The target is Pyridoxamine 5'-phosphate oxidase N-terminal domain-containing protein.

Target sequence: MSKELIEKAEYLIQQNTVHSGPEGSYPYCVLALIDKDGVPTASTITPAKSHGIQWISFCTGFGSTKAKRILNNSNASVCFNTGGTYNITLKGWIEVSTNPEIKQEMWYSGMGNHFSGPDDPGYCTLIFHTTKYNLWIDCEEAVGDLDIVQSNDSPAQAR

Starting binder sequence: GPEAALEALENIEFEVDVEDPAEAARQRKLAEDFKKLTRMWAYDDDEVSADGLKPPHMTEAQMRFILQGMRDSGMSAKLIATFERLFDEMLAQ

Structure prediction before any mutation:
């Protein structure tokens, strides 16, 4: 039943974020974005927070290349496979936000190496929203579409 | 064109009509910060800046995002209006 795999995926993702992951870990995933030439680009990035498999947040620079790609093309995917024993691919869309409540919520101490604090105008957040999933966990596969109506939690989004 | 608008932005003196000196200093810093951030959006990361061959370019979506960042950072309406006028000039090109 895909419900069980989705719950496993939610846990694995949550453990791979700064705010909820194990102390001393290096949380990461691969974020894939569409470059200005229409070519996909993929890089590792540190997830700040997650809510189920519905959304994942990241912290970045206001004028970063990632922010520029997202404003040009919001199509994105995320891949989690920390430890190499599972693969979680999420497809969807991503937005860039300067909402100060979200910036405060997502902030973590490592960001202080780049920005003066959560109110630094040079810092912004990315919010990835899942529409489709492909889960490979415990030698089982679940593929499907996500019900967008389920998300009522922060960060609030305008779409 | 867009080069002239960006140059005007760099040379403009921002008026801050806030009586509290600490808040006035904060507003001046925000204005200077967003001058720099606007240039980051106007020039492609892969290209040479003002010294290169490519002219600066910003889309309406990028300009709206920058203006939203200014509002979310607490920039005064007067300062935001100054940036909006320059952005309108760039869009008219």
């Amino acid at each position: 039943m895909s419900k069980e795999l989705i719950e496993k995926a939610e846990y694995l993702i949550q453990q791979n974020t700064v705010h909820s992951g194990p102390e001393g870990s290096y949380p990461y995933c691969v974020l894939a974005l569409i470059d200005k030439d229409g070519v996909p680009t993929a890089s590792t990035i540190t997830p700040a927070k997650s809510h189920g498999i519905q959304w994942i947040s990241f912290c970045t620079g206001f004028g970063s290349t990632k922010a520029k790609r997202i404003l040009n093309n919001s199509n994105a995917s995320v891949c989690f496979n920390t430890g190499g024993t599972y693969n979680i691919t999420l497809k969807g869309w991503i937005e860039v936000s300067t909402n100060p409540e979200i910036k405060q919520e997502m902030w973590y101490s490592g960001m202080g190496n780049h920005f003066s604090g959560p109110d630094d105008p040079g810092y912004c957040t990315l919010i990835f929203h899942t529409t489709k999933y492909n889960l490979w966990i415990d030698c089982e596969e679940a593929v499907g579409d996500l019900d967008i109506v389920q998300s009522n939690d922060s960060p609030a989004q305008a779409r | 064109g867009p080069e002239a608008a960006l140059e005007a932005l760099e040379n403009i003196e921002f008026e801050v009509d806030v009586e509290d000196p600490a808040e006035a200093a904060r507003q001046r810093k925000l204005a200077e910060d967003f001058k720099k951030l606007t240039r980051m959006w106007a020039y492609d990361d892969d290209e040479v800046s003002a010294d290169g061959l490519k002219p600066p370019h910003m889309t309406e979506a990028q300009m709206r995002f920058i203006l939203q960042g200014m509002r979310d950072s607490g920039m005064s309406a007067k300062l935001i209006a100054t940036f909006e006028r320059l952005f309108d000039e760039m869009l008219a090109q």

All structures and binding outcomes described here are computational predictions, and none has been measured in the laboratory.

The first mutant combines Leu37→Asp, Asp44→Tyr and Ser73→Ile in the binder, and it ranks far lower than the starting design. Leu37, on helix 2, originally lies against the target's Phe62, Pro121 and Gly122, while Asp44, in the loop after that helix, forms a salt bridge with the target's Lys36. Ser73, on helix 3, only grazes the target's Pro121. The mutant cannot be placed reliably on the target, so its new contacts are unknown. Putting a carboxylate on a nonpolar patch and removing a charge pair are both plausible costs, but they cannot be separated here.

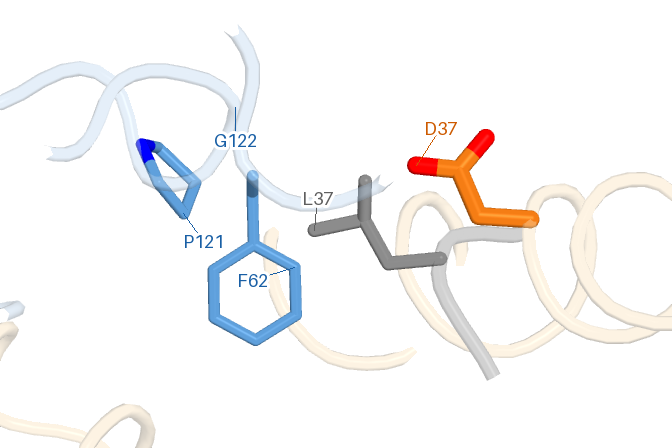
Leu37→Asp, with the mutant laid onto the earlier pose near the target's Phe62, Pro121 and Gly122; in the close-ups the old side chain is gray, the new one orange and the target's residues blue. In every panel, a dashed line is a polar contact in that particular model; the discussion ignores those that don't recur across predictions.

Pairing Met40→Tyr with Asp72→Val gives a large predicted loss. In the starting binder, Met40 on helix 2 rests on the target's Gly63, with a backbone hydrogen bond to its Lys68. Asp72 on helix 3 hydrogen-bonds to the target's Thr98 and sits against both that residue and Pro100. No trustworthy pose emerges for the mutant. Valine has no side-chain group that could keep the hydrogen bond, and a rigid tyrosine ring may fit poorly where flexible methionine lay. The starting design remains the best so far.

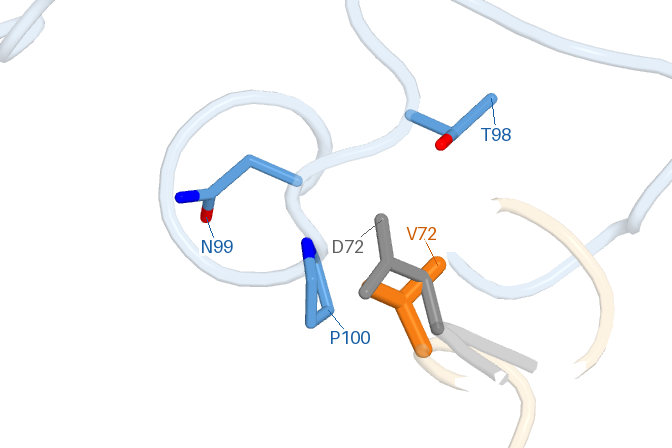
Asp72→Val, with the mutant laid onto the earlier pose beside the target's Thr98, Asn99 and Pro100.

With Trp41→Tyr and Gln62→Glu, the modelled interaction gets stronger. The binder's Trp41, on helix 2, hydrogen-bonds to the backbone of the target's Phe62 and packs against its Phe62, Gly63, Ala67, Lys68 and Leu71. Tyrosine also combines a flat ring with a hydrogen-bond donor, and it keeps all of this except the Ala67 contact. On helix 3, Glu62 settles against the target's Leu71, which glutamine only brushed. Elsewhere, the binder's Phe65 reaches the target's Cys124, and its Asp33 eases away from the target's Pro121. The helices may sit a little more snugly, though neither substitution can take the credit alone. Both are carried forward in the new best design so far.

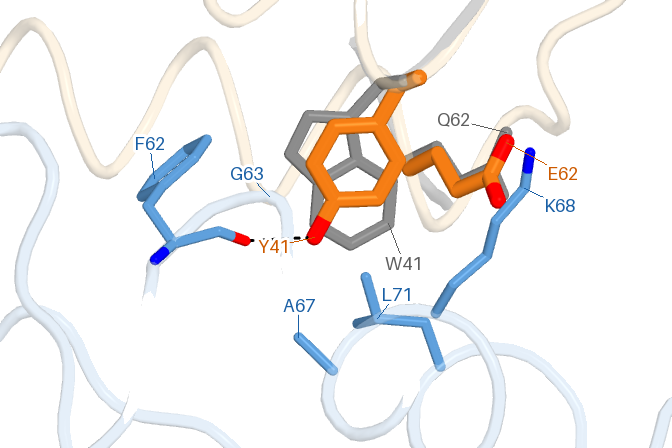
Trp41→Tyr and Gln62→Glu, with the target's Phe62, Gly63, Ala67, Lys68 and Leu71.

Ala61→Lys and Arg64→Glu, both on the binder's helix 3, are together predicted to be harmless, with no real gain either. Position 61 only skims the target's Leu71 as alanine or as lysine, and position 64 has no lasting contact with either charge. Side chains at the margin of an interface can often leave their charges in water, which probably explains the indifference. The pair is not kept.

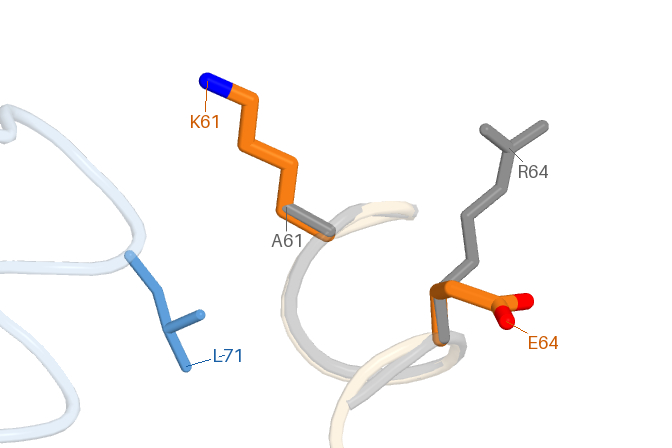
Ala61→Lys and Arg64→Glu, shown with the target's Leu71.

For Tyr41→Arg with Phe65→Leu, the predicted effect is strongly negative. The binder's Tyr41 supplies the packing and hydrogen bond around the target's Phe62, and its Phe65, on helix 3, lies across the target's Phe62, Leu71, Val96, Thr98 and Cys124. With both rings gone, the prediction finds no dependable binding arrangement. Arginine brings a positive charge to a site beside the target's Lys68, and leucine, although nonpolar, offers less surface than phenylalanine. Either could undermine this shared patch, and the mutant is set aside.

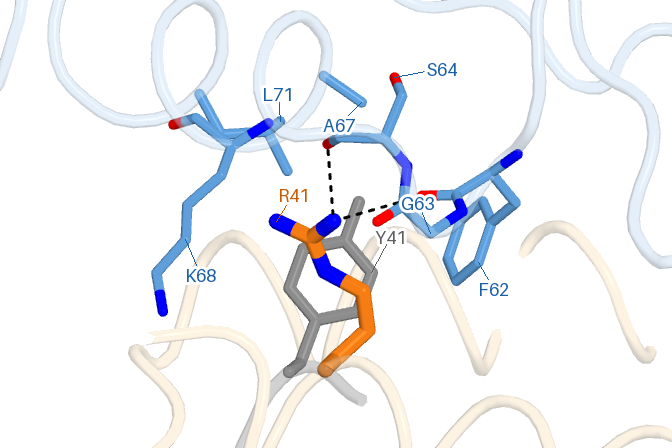
Tyr41→Arg, with the target's Phe62, Gly63, Ser64, Ala67, Lys68 and Leu71.

A mutant carrying Asp46→Glu, Pro56→Val and Ala61→Lys ranks far higher than the best design so far. In that parent, the binder's loop residue Asp46 has no stable contact with the target. Glutamate, longer by a methylene group, forms a salt bridge with the target's Arg69 and leans on its Thr65, though it also approaches the like charge of its Asp35. Neighboring binder residues engage too: Tyr43 makes a backbone hydrogen bond to the target's Lys68, Asp44 packs against its Lys36, and Asp45 hydrogen-bonds to its Thr65. The binder's Phe65 gives up its Cys124 contact.

Position 56, also in the loop, stays clear of the target before and after, and position 61 still only grazes the target's Leu71. The simplest inference is that the longer acid anchors the loop, although replacing a proline could also change how the loop bends. All three substitutions are carried forward, making this the best design so far.

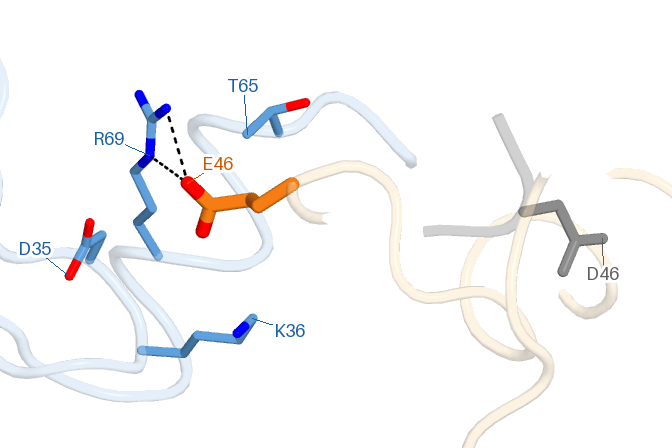
Asp46→Glu, with the old binder laid onto the new pose beside the target's Asp35, Lys36, Thr65 and Arg69.

The modelled interaction gets much weaker with Leu37→Ala, Glu47→Asp and Phe65→Gln. The binder's Ala37 still touches the target's Phe62 but falls short of its Pro121 and Gly122. Gln65 keeps the target's Phe62, Leu71 and Val96 but loses Thr98, and it lays a polar amide on a mostly nonpolar surface. In the loop, Asp47 retains the salt bridge to the target's Lys36 without the packing that glutamate provided, and it stays close to the target's like-charged Asp37. The binder's Asp33 regains contact with the target's Pro121, evidently too little to compensate. Each replacement is smaller than the original, so thinner packing is a likely common cause. None is kept.

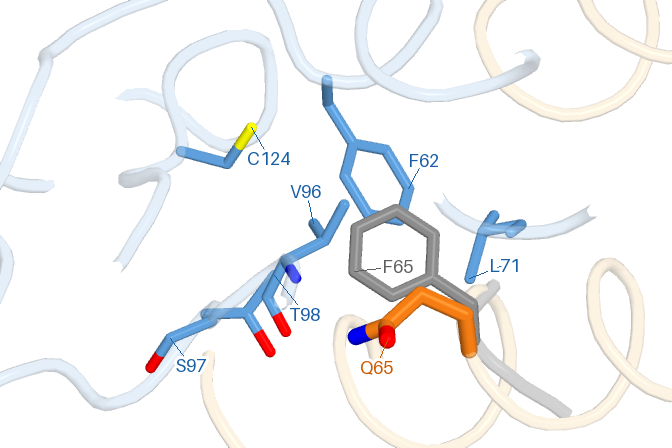
Phe65→Gln, with the target's Phe62, Leu71, Val96, Ser97, Thr98 and Cys124.

Asp44→Tyr, Phe65→Trp and Ser73→Tyr are jointly predicted to be very harmful. The binder gives up the acid that pairs with and packs against the target's Lys36, enlarges the ring lying on the target's Phe62, Leu71, Val96 and Thr98, and adds bulk where serine barely reached the target's Pro121. The resulting placement is too uncertain to read contacts from. Crowding and the lost salt bridge are both reasonable suspects, and the mutant is dropped. Extra aromatic surface tends to help only where there is room for it.

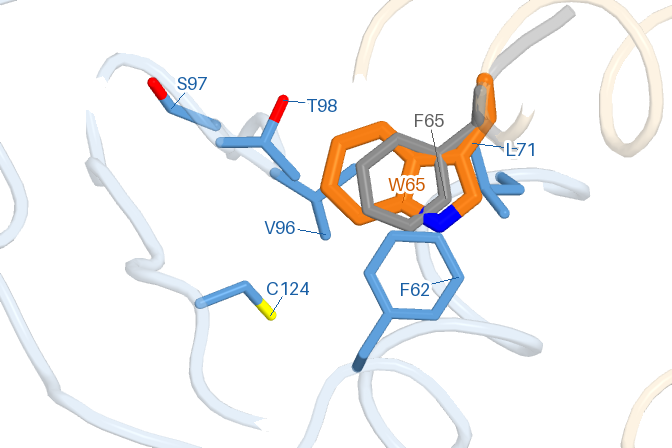
Phe65→Trp, with the target's Phe62, Leu71, Val96, Ser97, Thr98 and Cys124.

Leu30→Phe together with Lys61→Phe ranks far lower than the best design so far. Both binder positions are peripheral: Leu30 on helix 2 just brushes the target's Pro121, and Lys61 does the same to its Leu71. The mutant has no reliable pose, and such faint original contacts do not explain why. The rings might disturb the binder's own helix packing or its approach to the target. Neither is retained.

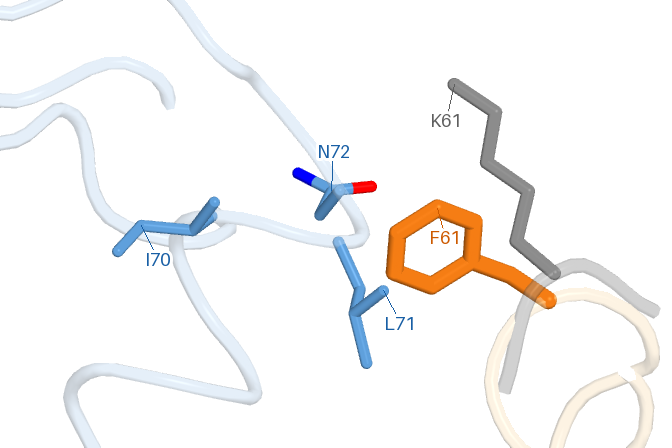
Lys61→Phe, with the mutant laid onto the earlier pose near the target's Ile70, Leu71 and Asn72.

Two chemically conservative substitutions in the binder's loop, Glu46→Asp and Leu53→Ile, bring a large predicted loss. Aspartate at 46 no longer holds the target's Arg69 or Thr65, or anything else on the target. The Tyr43 backbone hydrogen bond, the Asp44 packing and the Asp45 hydrogen bond that arrived with glutamate all vanish as well. Position 53 has no persistent target contact in either form. An effect of isoleucine on loop shape cannot be excluded, but this reversal supports the inference that position 46 needs reach as well as charge. Glu46 and Leu53 stay.

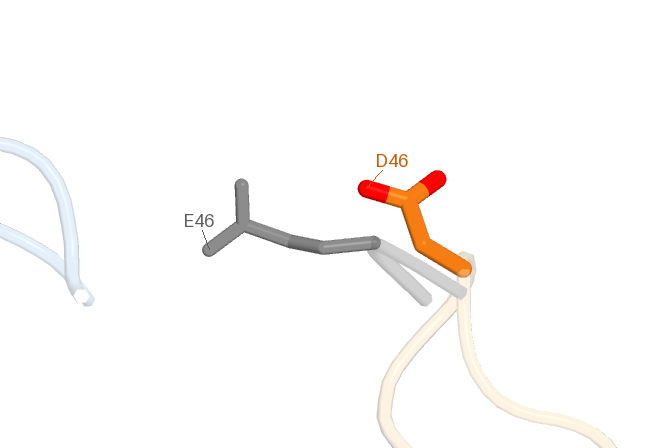
Glu46→Asp, with the old binder laid onto the new pose and no target residue close enough to be drawn.

When Leu37→Arg is combined with Gln68→Thr, the predicted effect is strongly negative. The binder's Leu37 covers the target's Phe62, Pro121 and Gly122, whereas its Gln68, on helix 3, hardly meets the target's Thr98. No credible complex is obtained, and the mutant is discarded. Position 37 is the likelier cause: mutants with either charge there have now failed to find a pose, as might be expected on a nonpolar patch, though each carried other changes.

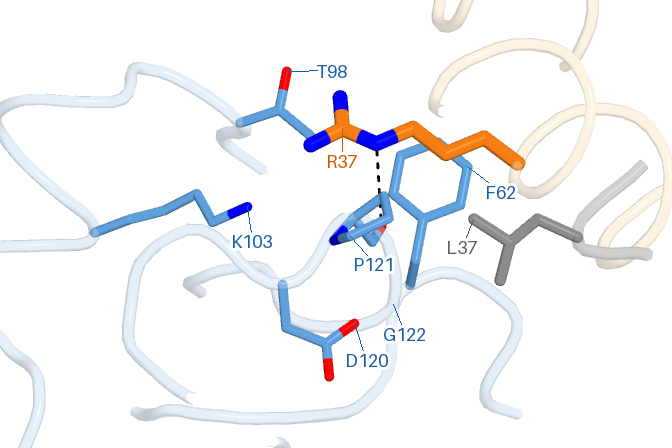
Leu37→Arg, with the target's Phe62, Thr98, Lys103, Asp120, Pro121 and Gly122.

Met40→Asp with Lys61→Met makes the modelled interaction weaker. The binder's Asp40 keeps the backbone hydrogen bond to the target's Lys68 but loses the packing on its Gly63, and Met61 is as marginal against the target's Leu71 as lysine was. The binder's Phe65 picks up the target's Cys124, and its Glu47 moves away from the target's Asp37, yet these shifts do not rescue the mutant. A carboxylate may prefer water to lying against a glycine, and aspartate is also a poor helix former. The best design so far is unchanged.

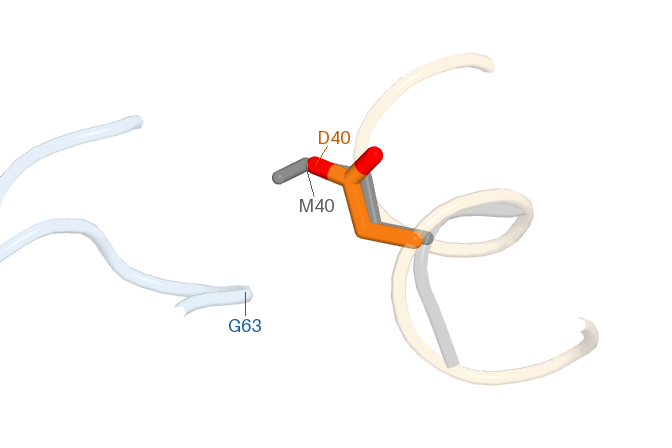
Met40→Asp, shown with the target's Gly63.

The mutant with Asp33→Ser, Tyr41→Trp and Glu62→Met ranks about level with the best design so far. The binder's position 33, on helix 2, only skims the target's Pro121 either way. Trp41 recovers the target's Ala67 and keeps the other packing, but here lacks the hydrogen bond to the backbone of the target's Phe62. Met62 touches the target's Leu71 more lightly than glutamate does. These small trades may cancel, and they suggest that either ring can serve at 41. The substitutions are not adopted.

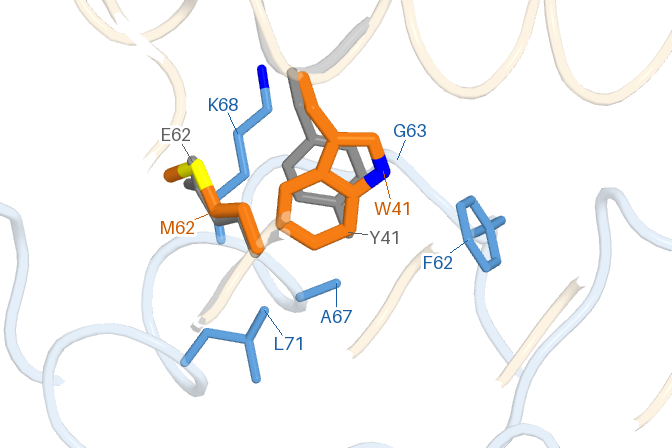
Tyr41→Trp and Glu62→Met, with the target's Phe62, Gly63, Ala67, Lys68 and Leu71.

Met40→Ala and Ala42→Leu, both on the binder's helix 2, are predicted to be harmless, leaving the ranking essentially unchanged. Alanine preserves both the packing on the target's Gly63 and the backbone hydrogen bond to its Lys68, while position 42 stays out of steady contact. Methionine's length therefore seems dispensable, which suggests that any cost of aspartate at 40 came from its polarity or helix preference more than its size. With nothing gained, the pair is left out.

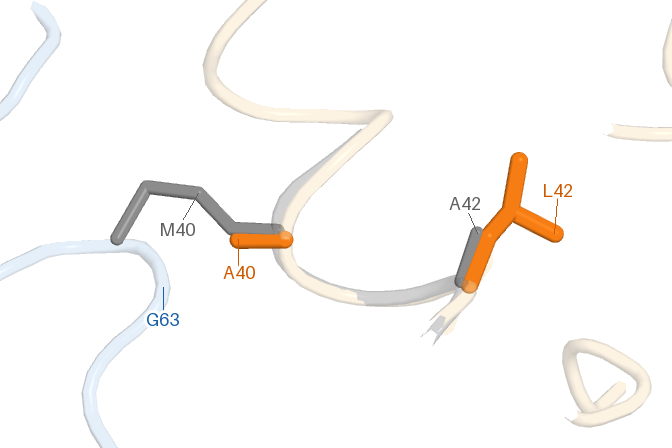
Met40→Ala and Ala42→Leu, shown with the target's Gly63.

Leu37→Tyr with Glu46→Trp gives a predicted loss. The binder's Tyr37 keeps leucine's contacts and adds a hydrogen bond to the backbone of the target's Gly122, and its Leu30 now packs on the target's Pro121. Trp46 hydrogen-bonds to the target's Asp35 but forfeits the Arg69 salt bridge and the Thr65 packing. The binder's Asp44 loses its packing on the target's Lys36. Its Asp45 trades the hydrogen bond to the target's Thr65 for simple packing, stops lying against Lys68 and approaches the like-charged Asp35. The disrupted loop probably outweighs anything gained at 37, although tyrosine is not tested alone. The mutant is not kept.

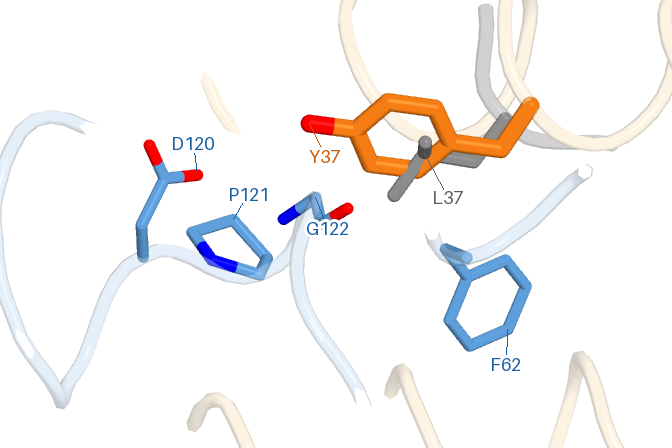
Leu37→Tyr, with the target's Phe62, Asp120, Pro121 and Gly122.

The best design overall carries Trp41→Tyr, Asp46→Glu, Pro56→Val, Ala61→Lys and Gln62→Glu. It ranks far higher than the starting binder, and its interface is predicted with confidence.

Final binder sequence: GPEAALEALENIEFEVDVEDPAEAARQRKLAEDFKKLTRMYAYDDEEVSADGLKPVHMTEKEMRFILQGMRDSGMSAKLIATFERLFDEMLAQ

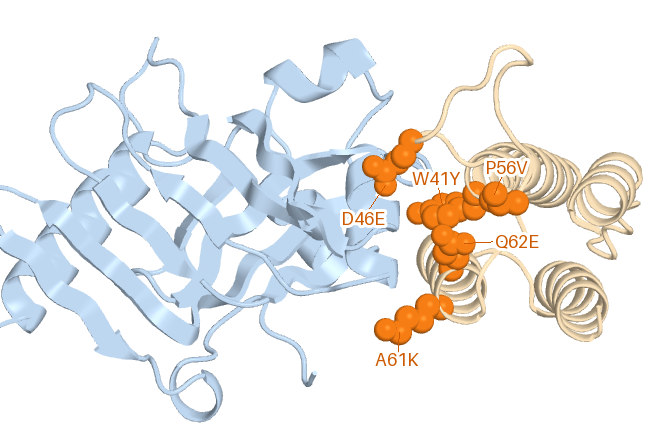
The whole final complex, with the target in pale blue, the binder in pale orange and the side chains that differ from the start as orange spheres.

The predictions favor a binder that surrounds the target's Phe62 with nonpolar side chains, here Phe34, Leu37, Tyr41, Phe65 and Ile66. Binder position 37 appears to need an uncharged side chain long enough to reach the target's Pro121 and Gly122. Position 41 suits tyrosine or tryptophan, position 65 does best as phenylalanine among the residues tried, and position 40 accepts methionine or alanine. At the edges, the binder's Glu62 rests on the target's Leu71 and its Asp72 hydrogen-bonds to the target's Thr98.

They also favor an acidic binder loop that meets the target's basic residues: Asp44 and Glu47 pair with Lys36, Asp45 with Lys68, and Glu46 with Arg69, where glutamate's extra length appears especially valuable. Since every mutant changes several residues, the cautions are inferences: avoid charge at 37 and aspartate at 40, avoid stripping the rings from 41 and 65, avoid shortening or removing the loop's acids, and do not assume that bulky aromatics at the rim will strengthen the modelled interaction.